User: The target is a WYL domain-containing protein from Planctomycetota, and this sequence may be just one domain of it. The binder is an 80-residue minibinder.
Target sequence: MSQATTHKRQAPSKSKRHQTPRQKLSLAMHDPDRWVCHITYQDRTGKRTTRLISPIRWAAKQRNLLALCISRGGPRQFTITGIESVELVKASDVLMGDSSVEEMGVTRHA
Starting binder: EEVLNYDLSGASPKKIRKMRRLTRIYRKLMKSGKKTLKEYAKTTSPSEKEYLMRLFNVPMAIINAVHEAADKIMAAEDDQ

Predicted complex (target, then binder):
């Protein structure tokens, strides 16, 4: 009995608590029609940027990610250690400029 | 493709801006796909062919989302 609310373990809002960045990237990789990823990325110079990407494949024994950078229209490799956050976003919503992106920007956690 | 040649007669400025942005994205994805297909045809390495096929399939999948977004933008009611 590690925890008090054993009967209500299936709280509706917990569906995303166990999605790691790698799991989110993998989900988008397997369903690129539906999902893309909004990431924060720190490059080798320490510069922090945000990118909208569609993952293509793992590389370098899963230390790197090859992904399409949607705003630039071309592929790029990202080091996994440089990816600081990953958020799944519906591809059609973000291409429409939908308000769902604004709601994600309000979250303070990450 | 005709989806990004929608007749924009009477469309609001906001709808036109959204469609122009989608057109730019579409053009970049098509260019990437065409370049990748040319490299695929020249490559004999099996692992490189697999890489190029994945590099081709992802922009084509995003083009599907572009078409869906364009349909939704054009179907949305303008400010009346």
């Amino acid at each position: 009995m590690s925890q008090a609310t054993t009967h209500k373990r299936q709280a509706p809002s917990k569906s995303k608590r166990h999605q790691t960045p790698r799991q989110k990237l993998s989900l988008a990789m397997h369903d690129p029609d539906r999902w893309v990823c909004h990431i924060t990325y720190q490059d080798r110079t320490g510069k922090r940027t945000t990118r909208l990407i569609s993952p293509i494949r793992w590389a370098a024994k899963q230390r790197n990610l090859l992904a399409l950078c949607i705003s630039r229209g071309g592929p790029r490799q990202f080091t996994i250690t440089g990816i600081e956050s990953v958020e799944l976003v519906k591809a059609s919503d973000v291409l429409m400029g939908d308000s769902s992106v604004e709601e994600m920007g309000v979250t303070r956690h990450a | 493709e005709e989806v990004l040649n929608y007749d924009l007669s009477g469309a609001s400025p906001k709808k036109i801006r959204k469609m122009r942005r989608l057109t730019r994205i579409y053009r970049k994805l098509m260019k990437s796909g065409k370049k990748t297909l040319k490299e695929y045809a020249k490559t004999t390495s099996p692992s490189e062919k697999e890489y190029l096929m994945r590099l081709f399939n992802v922009p084509m999948a995003i083009i599907n989302a572009v078409h869906e977004a364009a349909d939704k933008i054009m179907a949305a009611e303008d400010d009346q």
Where on the target does the binder sit?

Advisor: It sits on a mixed surface. Target strands supply a greasy patch, with Ile56, Leu66 and Leu68 at its heart and Arg57 beside it. Next to that are the loop residues Ile70 to Arg72, then Gly73 to Pro75. A short target helix, Ala91 to Met96, forms the other side, followed by Gly97 and Asp98.

The binder covers this with two helices. In helix 1, Lys18 and Arg21 hydrogen-bond to the target's backbone at Met96 and Leu95, and Lys28 lies against Gly73. In helix 2, Tyr51, Leu55 and Val58 cover the greasy patch, while Ala65, Ala69, Lys72 and Ile73 run along the target's helix. Structures and binding outcomes alike are computed, not measured: the effects are plausible, but they remain predictions.

User: Start with S32T, in helix 1. Is this binder a worse binder after the mutation than the starting design is?

Advisor: No, it is predicted to bind better, so S32T is carried forward and becomes the reference. Ser32 only grazes the target's Gly73, whereas Thr32 hydrogen-bonds to that glycine's backbone. This new bond plausibly outweighs the loss of Arg21's bond to the backbone of Leu95. Serine has a hydroxyl too, so the bond may not be the whole difference.

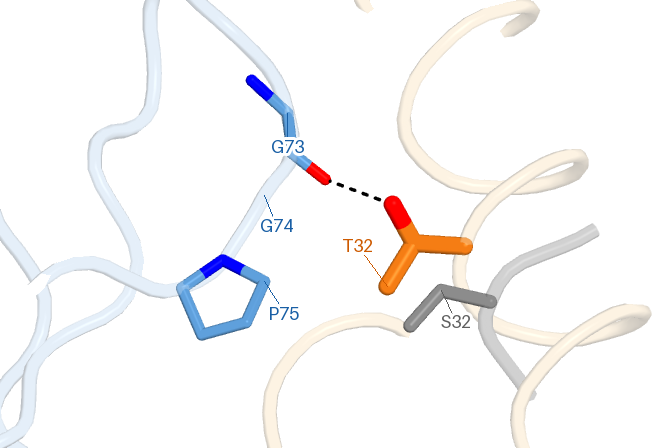
Close-up of S32T, with the old side chain in gray, the new one in orange and the target's Gly73, Gly74 and Pro75 in blue. Here and below, any dashes link polar atoms that lie close in one sampled model; only those that persist from model to model count as bonds in the text.

User: Following I25L, also in helix 1, how does the binder compare with the reference in its binding to the target?

Advisor: It is predicted to bind comparably, so the reference stays as it is. Ile25 lightly touches the target's Ile70 and Leu95; Leu25 settles more firmly against Ile70, and Lys18 gains a hydrogen bond to the backbone of Met96. Those gains don't show up in the prediction, perhaps because isoleucine and leucine are so alike in size and greasiness.

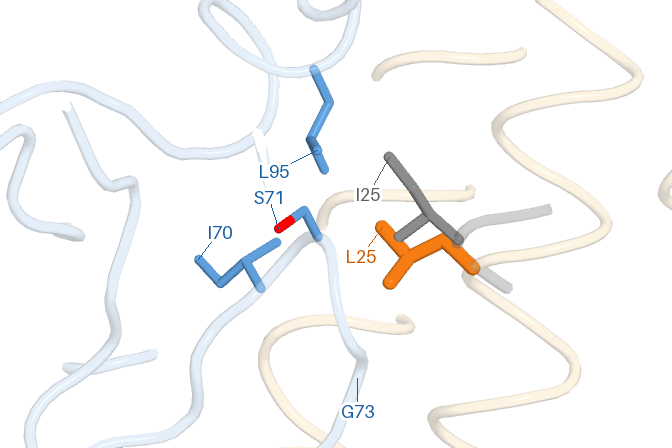
Close-up of I25L, with the target's Ile70, Ser71, Gly73 and Leu95.

User: So if I introduce Y51F in helix 2 together with A76M in the loop after it, does binding go down?

Advisor: No, it is predicted to go up, and the pair joins the reference. Phe51 keeps Tyr51's contacts with the target's Arg57 and Leu66. At position 76, alanine has no steady contact, while methionine reaches the target's Met96. Lys18 also gains a hydrogen bond to Met96's backbone. The new greasy contact is a likely contributor, but the two mutations are not separated here.

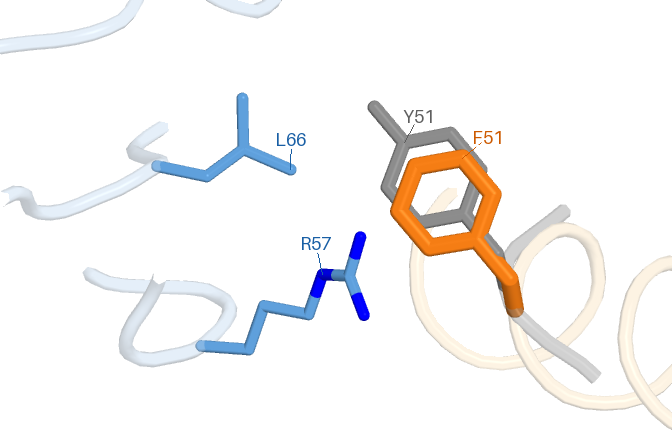
Close-up of Y51F, with the target's Arg57 and Leu66.

User: Is the pair R21L and K28Y, both in helix 1, something I'd regret ordering, binding-wise?

Advisor: Probably; binding is predicted to get much worse, and the reference is kept. In the reference, Arg21 only skims the target's Gly97, but Lys28 hydrogen-bonds to the backbone of Ser71 and lies against Arg72. With both changed, the model no longer places the binder reliably, so there are no new contacts to read. Both mutations remove a positive charge, which may matter, though the pair can't show which one does the harm.

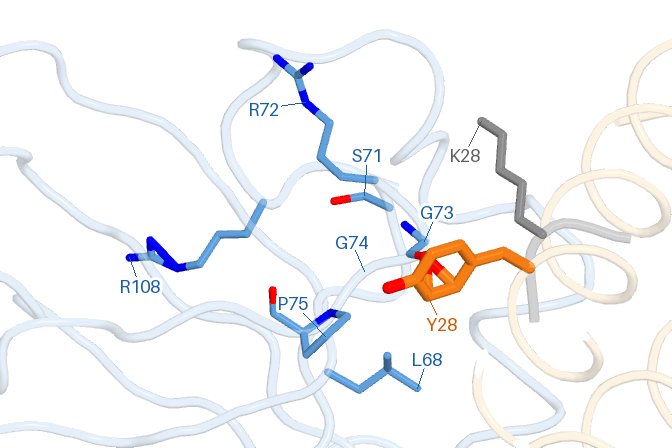
Close-up of K28Y, with the target's Leu68, Ser71, Arg72, Gly73, Gly74, Pro75 and Arg108.

User: Next is A69Q, in helix 2. Is this binder a worse binder after it than the reference is?

Advisor: Yes, it is predicted to bind far worse, and the reference doesn't change. Ala69 sits snugly against the target's Ser92, Leu95 and Met96. Glutamine is much larger and polar, so it probably doesn't fit where a small side chain is so closely surrounded. The modelled complex loses its dependable pose.

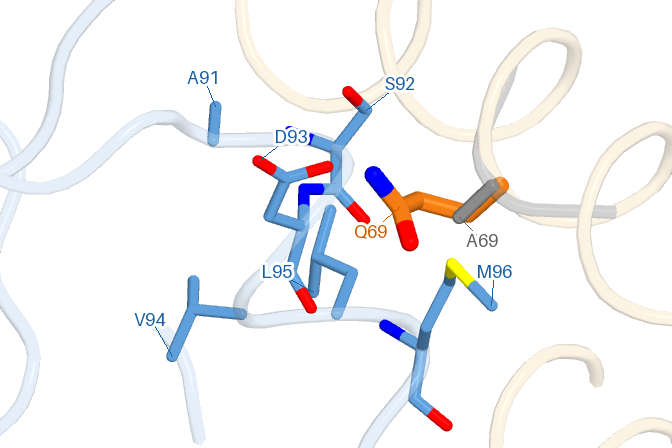
Close-up of A69Q, the variant laid onto the earlier design's pose, with the target's Ser92, Leu95 and Met96 among the residues drawn.

User: Following K18R in helix 1 and A61G in helix 2, how does the binder compare with the reference in its binding to the target?

Advisor: It is predicted to bind worse than the reference, which stays in place. Lys18 hydrogen-bonds to the backbone of Met96; here Arg18 lies against Gly97 instead. Ala61 rests on the target's Pro32 and Asp33, and glycine, having no side chain, keeps only a faint touch on Asp33. Either loss could account for the drop, and this step can't divide the blame.

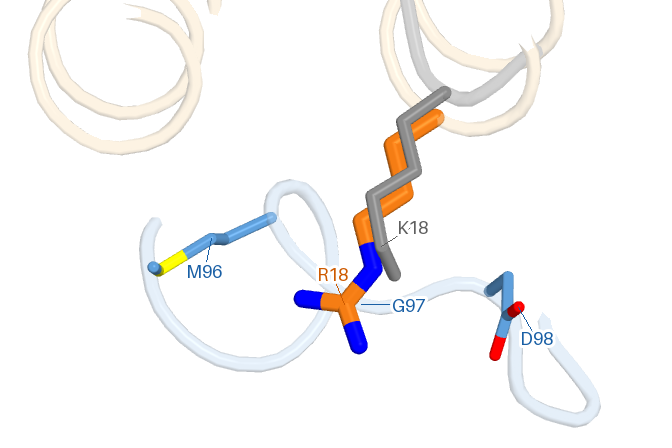
Close-up of K18R, with the target's Met96, Gly97 and Asp98.

User: So if I introduce T32S and M76A together, does binding go down?

Advisor: Yes, it is predicted to drop, so Thr32 and Met76 both stay. Ser32 still hydrogen-bonds to the backbone of Gly73, so that contact doesn't explain the result. Ala76, however, loses the reach to the target's Met96, and Lys18's bond to Met96's backbone goes too. Losing greasy contact at 76 is a reasonable suspect, though the missing methyl at 32 may also count.

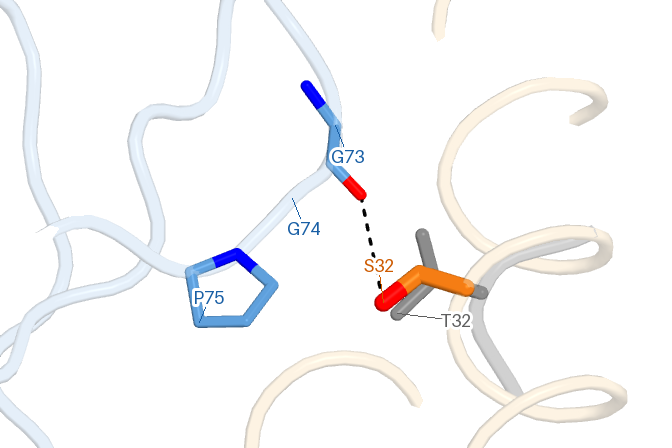
Close-up of T32S, with the target's Gly73, Gly74 and Pro75.

User: Is I25L combined with A69G something I'd regret ordering, binding-wise?

Advisor: Probably; binding is predicted to get far worse, and the reference is unchanged. No trustworthy pose remains. I25L alone was predicted to be neutral on an earlier reference, so suspicion falls on A69G. Glycine gives up Ala69's contact with Ser92, Leu95 and Met96, and it also tends to loosen a helix. That remains an inference, since A69G isn't tested alone.

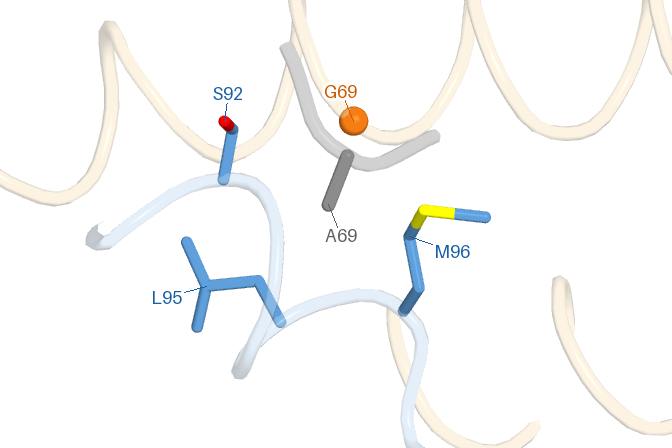
Close-up of A69G, with the target's Ser92, Leu95 and Met96.

User: Now three at once: K28Q in helix 1, with F51W and V66I in helix 2. Is this binder a worse binder after them than the reference is?

Advisor: Yes, it is predicted to bind worse, and none of the three is kept. The contacts are mixed. Trp51 keeps Arg57 and Leu66 and adds Ile56, Ile66 presses on Leu95 where Val66 made only slight contact, and Pro59 meets Leu68. Against that, Gln28 loses Lys28's hydrogen bond to the backbone of Ser71 and merely brushes Arg72 and Gly73. Losing the lysine's charge and bond may outweigh the added greasy contact, but the three aren't separated.

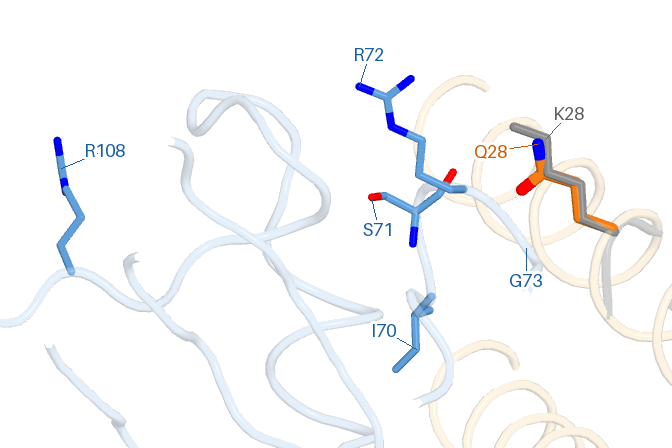
Close-up of K28Q, with the target's Ile70, Ser71, Arg72, Gly73 and Arg108.

User: Following L29E in helix 1 and E68F in helix 2, how does the binder compare with the reference in its binding to the target?

Advisor: It is predicted to bind far worse than the reference, which carries on unchanged. Leu29 lies against the target's Leu68, and Glu68 against Ser92. The variant has no reliable pose. Placing a negative charge beside a greasy leucine is a likely cost, but E68F could be contributing as well.

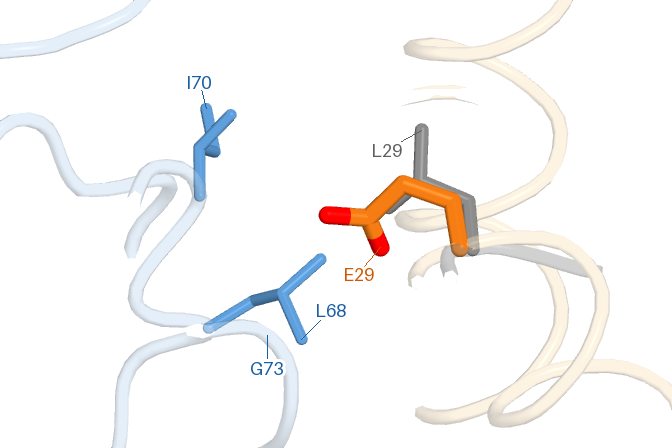
Close-up of L29E, with the target's Leu68, Ile70 and Gly73.

User: So if I introduce K72S, near the end of helix 2, does binding go down?

Advisor: Yes, it is predicted to drop sharply, so Lys72 stays. In the reference, Lys72 hydrogen-bonds to Ser92, forms a salt bridge with Asp93 and lies along Met96. Ser72 keeps only the Met96 contact, and Ile62 loses its hold on Ser54. Serine is short and uncharged, so it can't replace the attraction to Asp93, which probably explains part of the fall.

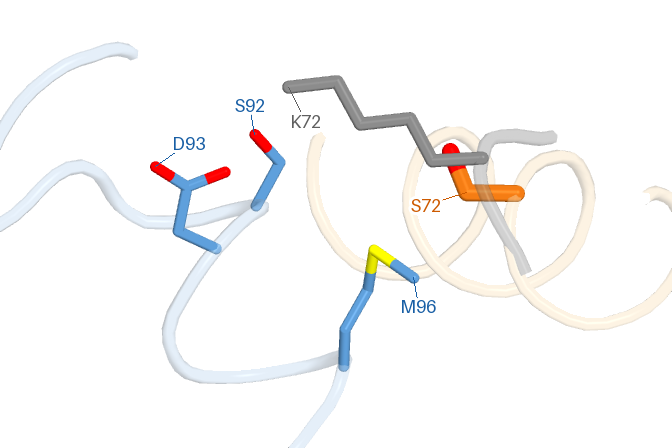
Close-up of K72S, with the target's Ser92, Asp93 and Met96.

User: Is the trio L29K, L55M and K72R something I'd regret ordering, binding-wise?

Advisor: Probably; binding is predicted to get far worse, and the reference holds. Leu29 covers Leu68, Leu55 covers Ile56 and Pro75, and Lys72 has the polar contacts just described. The variant's pose can't be trusted, so its contacts say little. A charge at 29, against a greasy neighbour, is the most obvious mismatch, while K72R at least keeps the positive charge. Still, the blame can't be assigned.

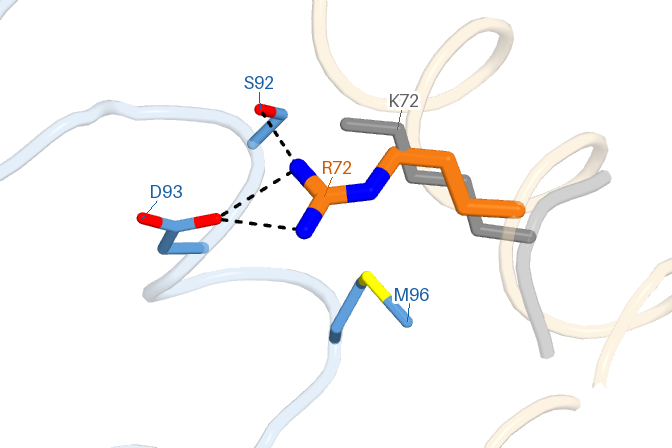
Close-up of K72R, with the target's Ser92, Asp93 and Met96.

User: What about L55V alone, in helix 2? Is this binder a worse binder after it than the reference is?

Advisor: Yes, it is predicted to bind worse, and Leu55 is retained. Leucine fills space against the target's Ile56 and Pro75. Valine is just as greasy in character but shorter, and it only grazes Ile56. The lost reach is the likely reason.

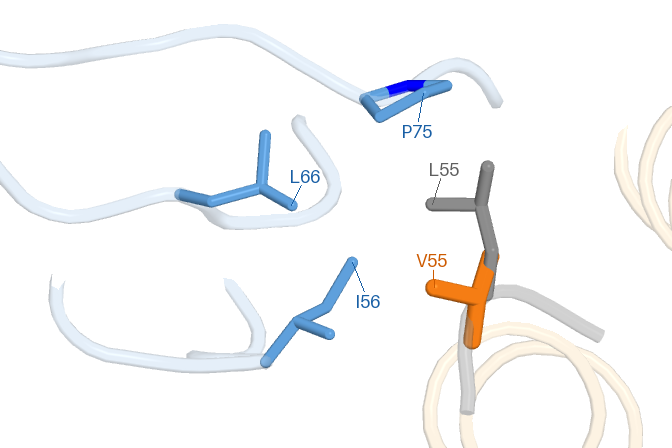
Close-up of L55V, with the target's Ile56, Leu66 and Pro75.

User: Following K18E, in helix 1, how does the binder compare with the reference in its binding to the target?

Advisor: It is predicted to bind far worse than the reference, which keeps Lys18. The lysine's hydrogen bond to the backbone of Met96 goes, along with any dependable pose. The mutation also swaps a positive charge for a negative one close to the target's Asp98, so repulsion is a plausible cause.

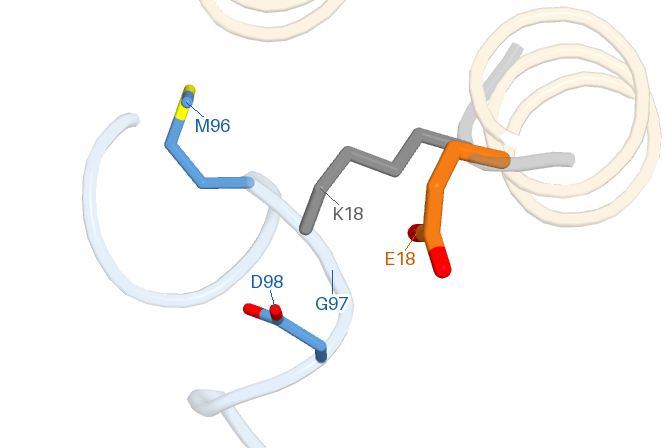
Close-up of K18E, with the target's Met96, Gly97 and Asp98.

User: So if I introduce K18R by itself, without A61G, does binding go down?

Advisor: No, it is predicted to go up, and Arg18 enters the reference. Arginine keeps the positive charge and, this time, the hydrogen bond to Met96's backbone. Glu68 also gains a hydrogen bond to Ser92. Since K18R helps alone, A61G becomes the likelier culprit in the earlier pair, although the two might also interact.

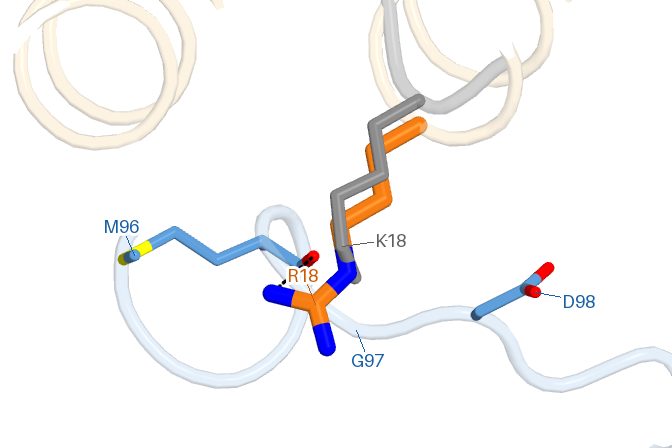
Close-up of K18R, with the target's Met96, Gly97 and Asp98.

User: Is the helix 2 trio E50D, F51Y and P59T something I'd regret ordering, binding-wise?

Advisor: No, it is predicted to improve binding, and all three are carried forward. Glu50 has no steady contact, while Asp50 forms a salt bridge with the target's Arg57. Tyr51 keeps Arg57 and Leu66 and adds Ile56; Thr59 touches Leu68 as lightly as Pro59 did. Elsewhere, the backbone of Ser47 hydrogen-bonds to Arg57 and Leu29 reaches Gly73, while Lys28 and Lys72 lose their hydrogen bonds to Ser71's backbone and to Ser92. The new opposite-charge pairing is a likely contributor, but the trio isn't split.

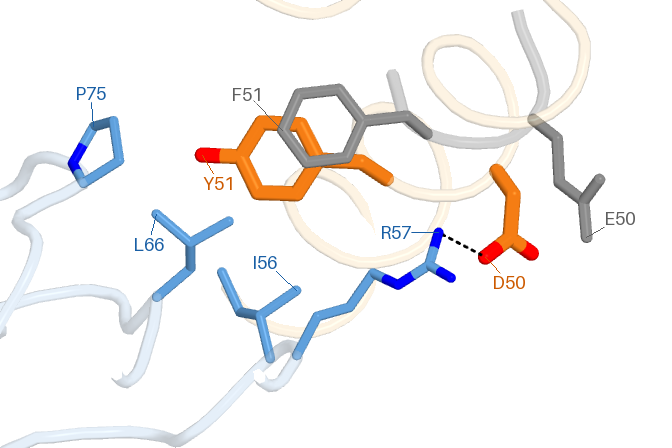
Close-up of F51Y and E50D, with the target's Ile56, Arg57, Leu66 and Pro75.

User: Which design comes out best overall?

Advisor: The one from that last step. It carries K18R, S32T, E50D, P59T and A76M, with position 51 back to tyrosine, and is predicted to bind far better than the starting design, with a confidently modelled interface.
Final binder: EEVLNYDLSGASPKKIRRMRRLTRIYRKLMKTGKKTLKEYAKTTSPSEKDYLMRLFNVTMAIINAVHEAADKIMAMEDDQ

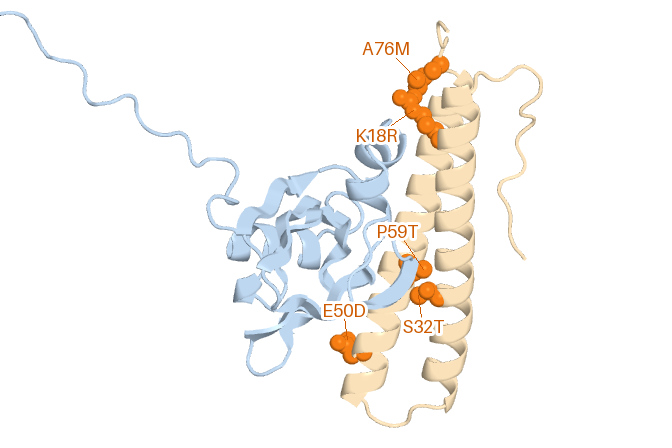
The whole final complex, with the target in pale blue, the binder in pale orange and the side chains that differ from the start as orange spheres.

User: So what does this target want from a binder?

Advisor: The predictions favor greasy side chains of the right size over the strand patch. Leu55 suits Ile56 and Pro75, and even valine is too short. Leu29 belongs against Leu68; both designs with a charge there fare far worse, though always alongside other mutations. Position 51 favors an aromatic ring near Arg57 and Leu66, but tyrosine versus phenylalanine is unsettled, because each arrives in a better design with other changes.

Along the target's helix, keep position 69 as alanine: glutamine alone is strongly disfavored, and glycine probably is too. Keep Lys72, since serine costs a lot, even though the lysine's polar contacts vary between models. Methionine at 76 looks useful against Met96, but is only ever tested in company.

Positive charge suits position 18, where arginine is favored over lysine and glutamate is strongly disfavored. It probably suits 21 and 28 as well, on weaker evidence. Threonine at 32 is favored beside Gly73, and aspartate at 50 offers a promising partner for Arg57.

What to avoid is negative charge near Asp98, charge against the greasy patch, bulk at 69 and, more tentatively, glycine at 61. Extra contacts alone are no guarantee: the tryptophan trio gains several and is still predicted to bind worse.